# Nanobody mutations at the surface of an ArsR-type protein

A leucine projected from one of the target's helices, and hydrophobic side chains from the nanobody's CDR1 and CDR3 gathered around it. The target was an HTH ArsR-type domain-containing protein from Eubacteriales. All structures and effects on binding described here came from computation, and none was measured.

Target sequence: MEHITYESLKKAEVIFRALADQTRLRIVRILFLGGESTVCELVDALQVPQYSVSRHLSILRHANIVNERREGAWRYYSALVKSESFAGKLLTIIGANLSEEQLELDLEMYKKRLSLRVDGKCVIGTDT

Starting nanobody: EVQLQASGGGLVQAGGSLRLSCAASGSNFRIIYMAWYRQSPGKERELVAKSAGGYTRYADSVKGRFTISNDAAKNTVDLQMNSLKPEDTAVYYCNAFVLRFDGGYIRPLGVWGQGTQVTVSS

The predicted pose of the binder on its target:
């Protein structure tokens, strides 16, 4: 698989605009470091209202930073990761080069929330 | 692969001090955080201290007595344990969360070291 990609100025602008928000940086960091998540798991980890998490995920999806899949009644979101893509390099920086108490609390709360899964699947959360 | 090697445990009198050290080794990785956990018989493993870049966090039971420090150049984390109490007796585990770069992919990975026994006698 090709490891090096180049991005157009237009696509780079879209990506930077999507990442220019503290809540979206926190969401992306959880998805990149912690793995695939549902909206309710992100709500619990971040302590951010569901409507806000859903809106931010939509913005990130339209910028091709996160992906969505359905399984049963649940929608799962994941970070798109390619180690040498333009976006992949940004996610690496977001994951490894930010240091702040809130970010570590995000990961801790996320890990606690994951313990509620049964057979690796979400069973507690929203009605969808 | 990334491996963690812990050292520095042992037997010490109450009120004494010990310094634990943990080194991460391997290729093509970046440390997100390193931490020390401990486990006493019959209890669950608990966080003792965590070092994530410039951020540190301590369990309430060890604040003011334990200090975590890191050396990014050596990929090491140390735990200086002062004013030790019999309640600090446990197996201490080093933990690291890393990004591993392998075959053009980035993979987040949690790694655990072997436990080292700390025994505090009264």

Numbering runs sequentially along each chain, without an antibody scheme. The leucine was target L33, contacted by nanobody I32, F97, L99 and P108. CDR2 lay against target S99 and several glutamates, while CDR3 reached the loop carrying target S83. Each variant was compared with the parent sequence, the best design up to that point.

## L99→K

Nanobody L99, in CDR3, packed against target F32 and L33. With lysine there, the design was predicted to bind much worse. No reliable pose emerged, probably because these greasy side chains offered a charged amine nothing in exchange for the water it would lose.

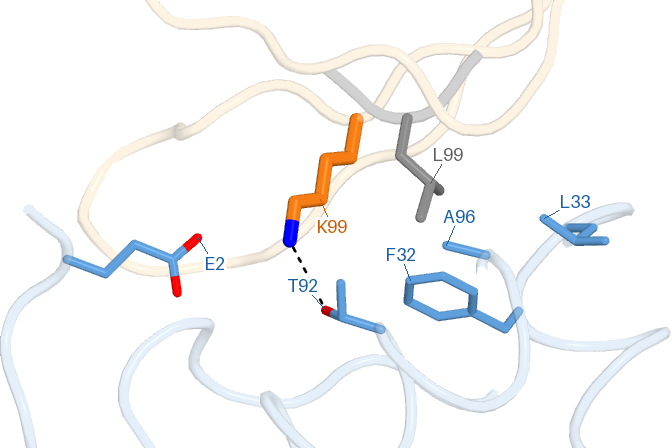
Close-up of L99→K near target F32, L33, T92 and A96, with the old side chain gray, the new one orange and target residues blue. The close-ups each come from a single predicted structure, whose polar contacts are dashed; the discussion ignores those that don't recur across predictions.

## Y55→E

In CDR2, Y55 rested on target E101 and E104. The modelled interface deteriorated sharply on changing it to glutamate, and the nanobody could not be placed with confidence. The mutation likely traded a broad packing surface for repulsion between like charges.

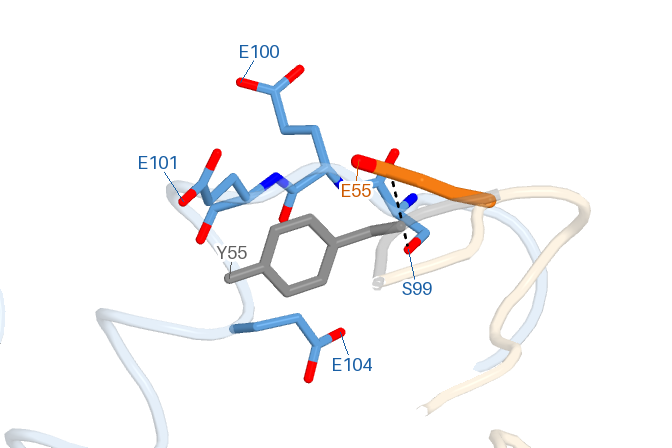
Y55→E beside target S99, E100, E101 and E104.

## Y105→F

CDR3 residue Y105 only grazed target S83. Replacing it with phenylalanine left predicted binding essentially unchanged. The new ring made the same glancing contact, suggesting that the hydroxyl contributed little.

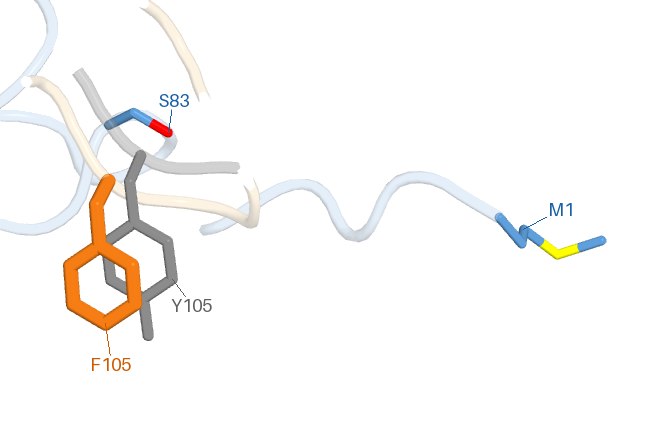
Y105→F with target M1 and S83.

## Y105→Q

Glutamine next replaced the same lightly engaged tyrosine. The modelled interface fared about as well as before. Q105 still brushed target S83, although nanobody G104 lost a backbone hydrogen bond to that serine. In this parent sequence, an aromatic ring was apparently dispensable.

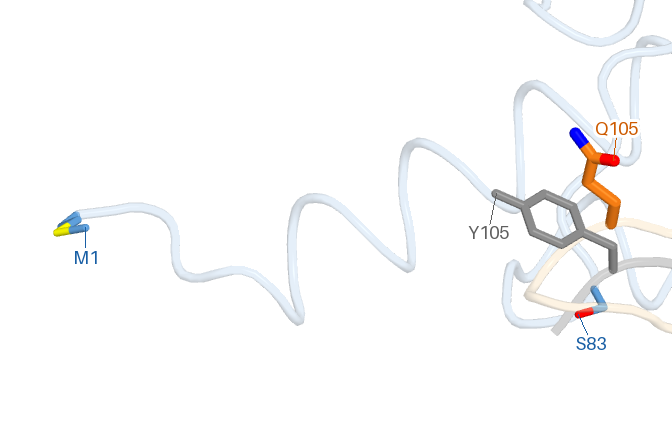
Y105→Q shown alongside target M1 and S83.

## G53→N

G53 of CDR2, which scarcely reached target S99, became asparagine. The mutation was predicted to be neutral. N53 hydrogen-bonded to the backbone of target A96 and used its own backbone to bond to S99, while nanobody R30 gained packing on A96. However, nanobody A52 and G54 lost their backbone bonds to S99, so gains and losses may have cancelled.

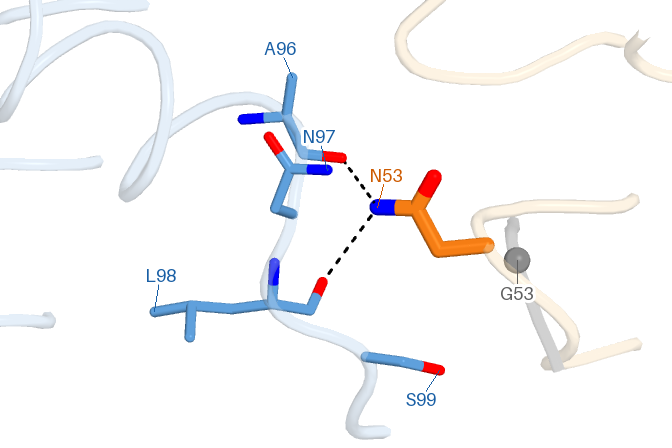
G53→N next to target A96, N97, L98 and S99.

## Y105→W

Tryptophan offered a larger ring in place of Y105 and its marginal contact with target S83. Predicted binding stayed about level. W105 did pack on target V81 and K82, a reminder that added contact need not bring a net benefit.

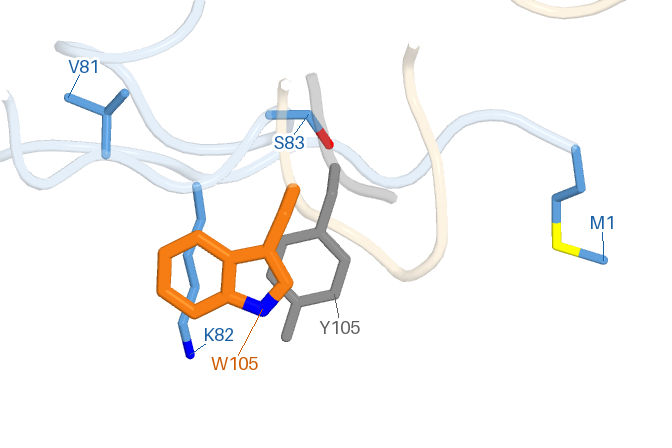
Y105→W with target M1, V81, K82 and S83.

## G110→D

G110, late in CDR3, had no persistent contact with the target. The aspartate variant was predicted to bind better. D110 formed a salt bridge with target K111, plausibly adding a favorable charge pair without sacrificing any packing. This variant became the parent sequence.

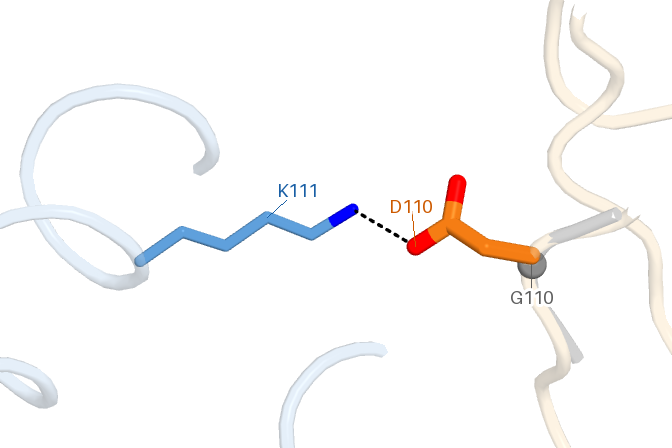
G110→D and target K111.

## P108→Y

Nanobody P108, another CDR3 residue, sat against target L33. Tyrosine here was predicted to destabilize the complex severely, and no dependable pose was found. The ring may have been too large, or the loop may have needed proline's backbone restraint; this variant could not separate the two.

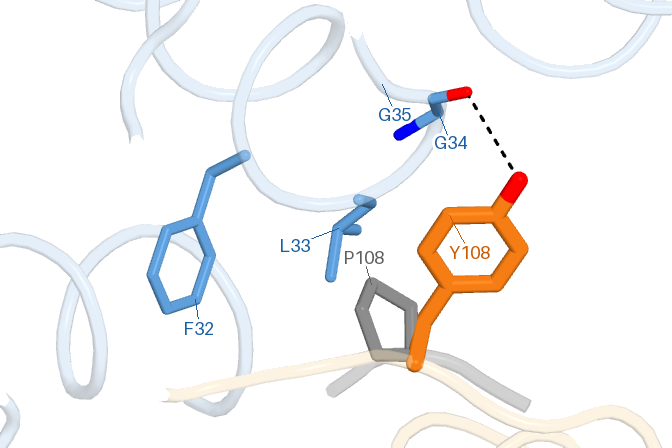
P108→Y near target F32, L33, G34 and G35.

## I32→M

From CDR1, I32 packed on target L33 and A96. When it became methionine, the modelled interface deteriorated greatly. M32 kept both partners and also reached target G95, but nanobody G54 and Y55 lost backbone hydrogen bonds to target S99. The longer, unbranched side chain may have shifted how the nanobody sat, at CDR2's expense.

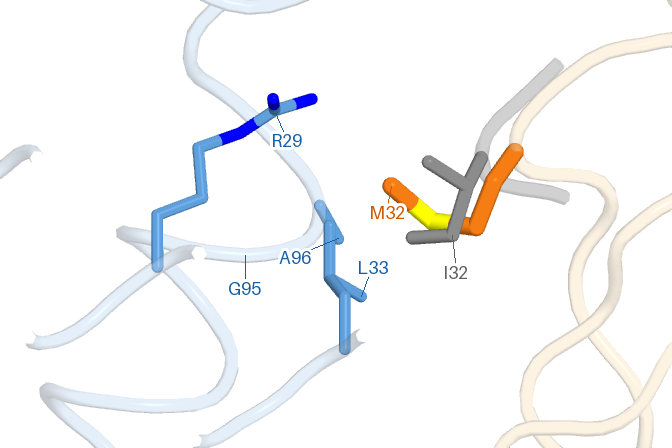
I32→M among target R29, L33, G95 and A96.

## F101→Y

Nanobody F101 in CDR3 lay on target T92, and tyrosine added just a hydroxyl to it. The variant was predicted to bind worse. Y101 no longer packed on T92 and merely skimmed target S83, perhaps because the hydroxyl could not be accommodated where the ring had been.

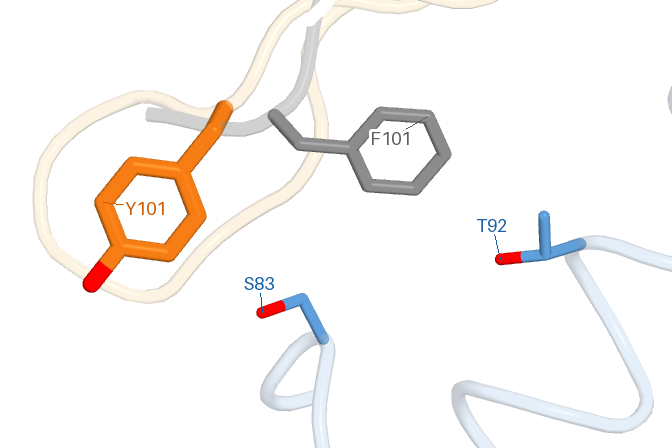
F101→Y with target S83 and T92.

## I32→W

Tryptophan was then substituted for nanobody I32, against target L33 and A96. Predicted binding fell steeply, with no convincing arrangement of the complex. Taken with the methionine result, this suggested a space that suited a compact, branched side chain, with hydrophobicity alone being insufficient.

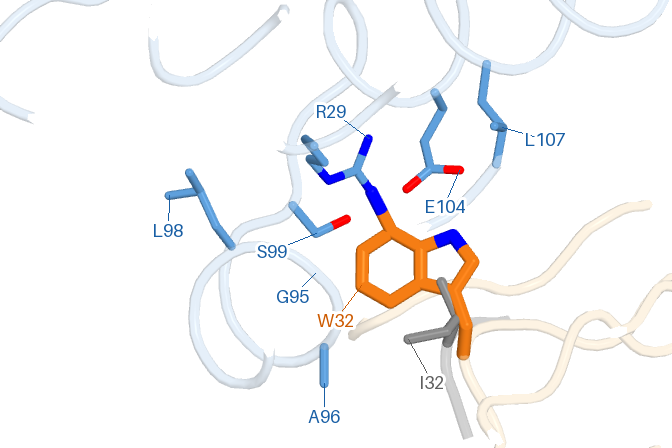
I32→W surrounded by target R29, G95, A96, L98, S99, E104 and L107.

## L99→Y

Nanobody L99, the partner of target F32 and L33, was this time changed to tyrosine. The mutation was predicted to destabilize the complex. Y99 packed on target T92 instead, while nanobody F101 lost that contact and I32 lost target A96. Nanobody R57 gained packing on target E108, and G103 a backbone bond to target S83, evidently without compensating. Like lysine, tyrosine seemed unable to reproduce leucine's nonpolar fit.

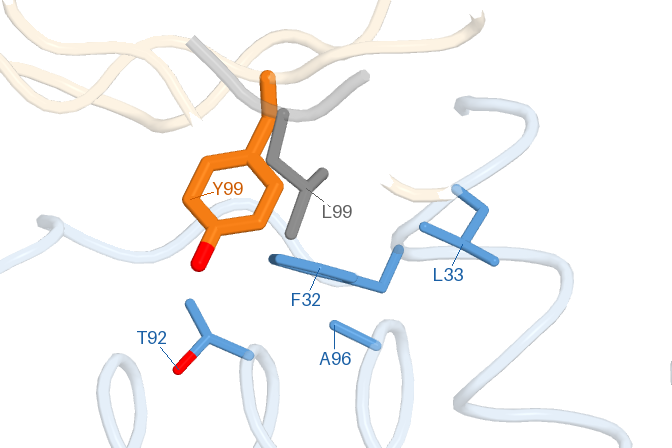
L99→Y beside target F32, L33, T92 and A96.

## G104→D

In CDR3, G104 hydrogen-bonded through its backbone to target S83, including to the serine's main chain. With aspartate in its place, the modelled interface improved. D104 retained the main-chain pairing, and the other bond to S83 now came from nanobody G103. No salt bridge appeared, so the contacts did not fully explain the gain; aspartate may have favored a suitable loop conformation. The mutation joined G110→D in the parent sequence.

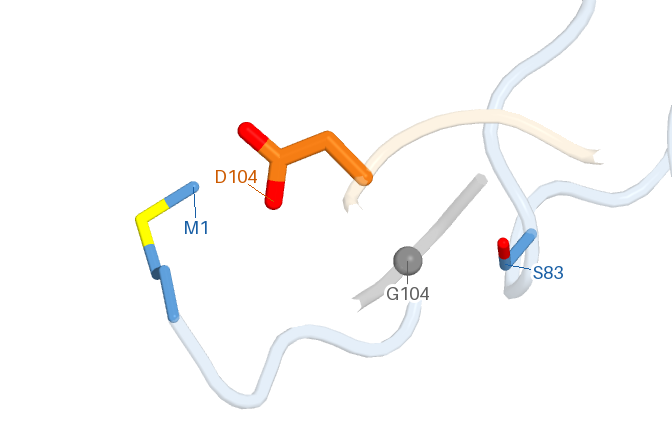
G104→D near target M1 and S83.

## Y105→T

In the updated parent sequence, nanobody Y105 packed along target L80, V81 and K82. Threonine at this position was predicted to bind worse. T105 only grazed target S83, and neighboring I106 lost both its main-chain hydrogen bond to target V81 and its packing on G88. The short, branched side chain probably supported this stretch poorly. The earlier neutral replacements were all longer, but they were also made before the tyrosine had these contacts.

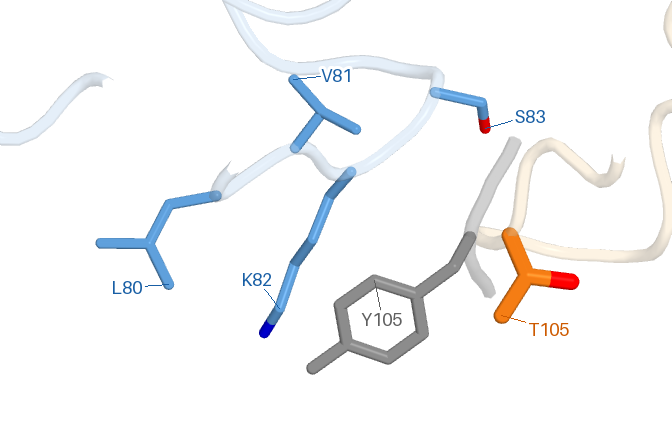
Y105→T along target L80, V81, K82 and S83.

## I31→F

I31 in CDR1 made only fleeting contact with target A96. The modelled interface deteriorated when it became phenylalanine. F31 was just as peripheral, yet nanobody I106 lost its main-chain bond to target V81. The local contacts did not explain that distant effect, and the mutation was not kept.

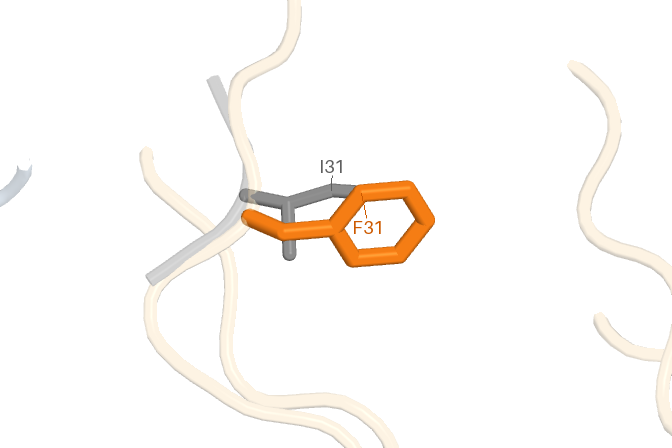
I31→F, with no target residue close enough to be drawn.

## The resulting design

The best design carried G104→D/G110→D. It was predicted to bind better than the starting nanobody, with moderate confidence in the modelled interface.

Final nanobody: EVQLQASGGGLVQAGGSLRLSCAASGSNFRIIYMAWYRQSPGKERELVAKSAGGYTRYADSVKGRFTISNDAAKNTVDLQMNSLKPEDTAVYYCNAFVLRFDGDYIRPLDVWGQGTQVTVSS

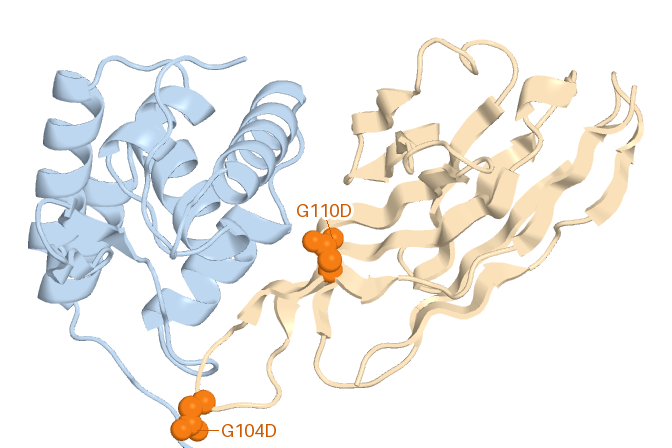
The whole final complex, with the target pale blue, the nanobody pale orange and side chains that differ from the start as orange spheres.

## What the predictions favored

The predictions favored a closely fitted hydrophobic core around target F32, L33, T92 and A96. On the nanobody, that meant compact aliphatic side chains at I32 and L99, proline at 108 and a ring without a hydroxyl at F101. F97 and I106 also packed there but were never varied. Every substitution tried in this core, whether longer, bulkier or more polar, was predicted to weaken binding.

Around the core, the models favored complementary charge. Nanobody K50 and R57, both untested, paired with the acidic patch at target E104 and E108, and D110 paired with target K111. Nanobody Y55 suited the surface of target E101 and E104, where an acidic replacement was strongly disfavored.

Backbone hydrogen bonds held the edges, from CDR2 to target S99 and from CDR3 to target V81 and S83. Aspartate was preferred to glycine at nanobody position 104, and position 105 accepted several larger side chains in the starting design, though not threonine later. The predictions argued against enlarging nanobody I31, and against extra local contact gained at the cost of those backbone bonds.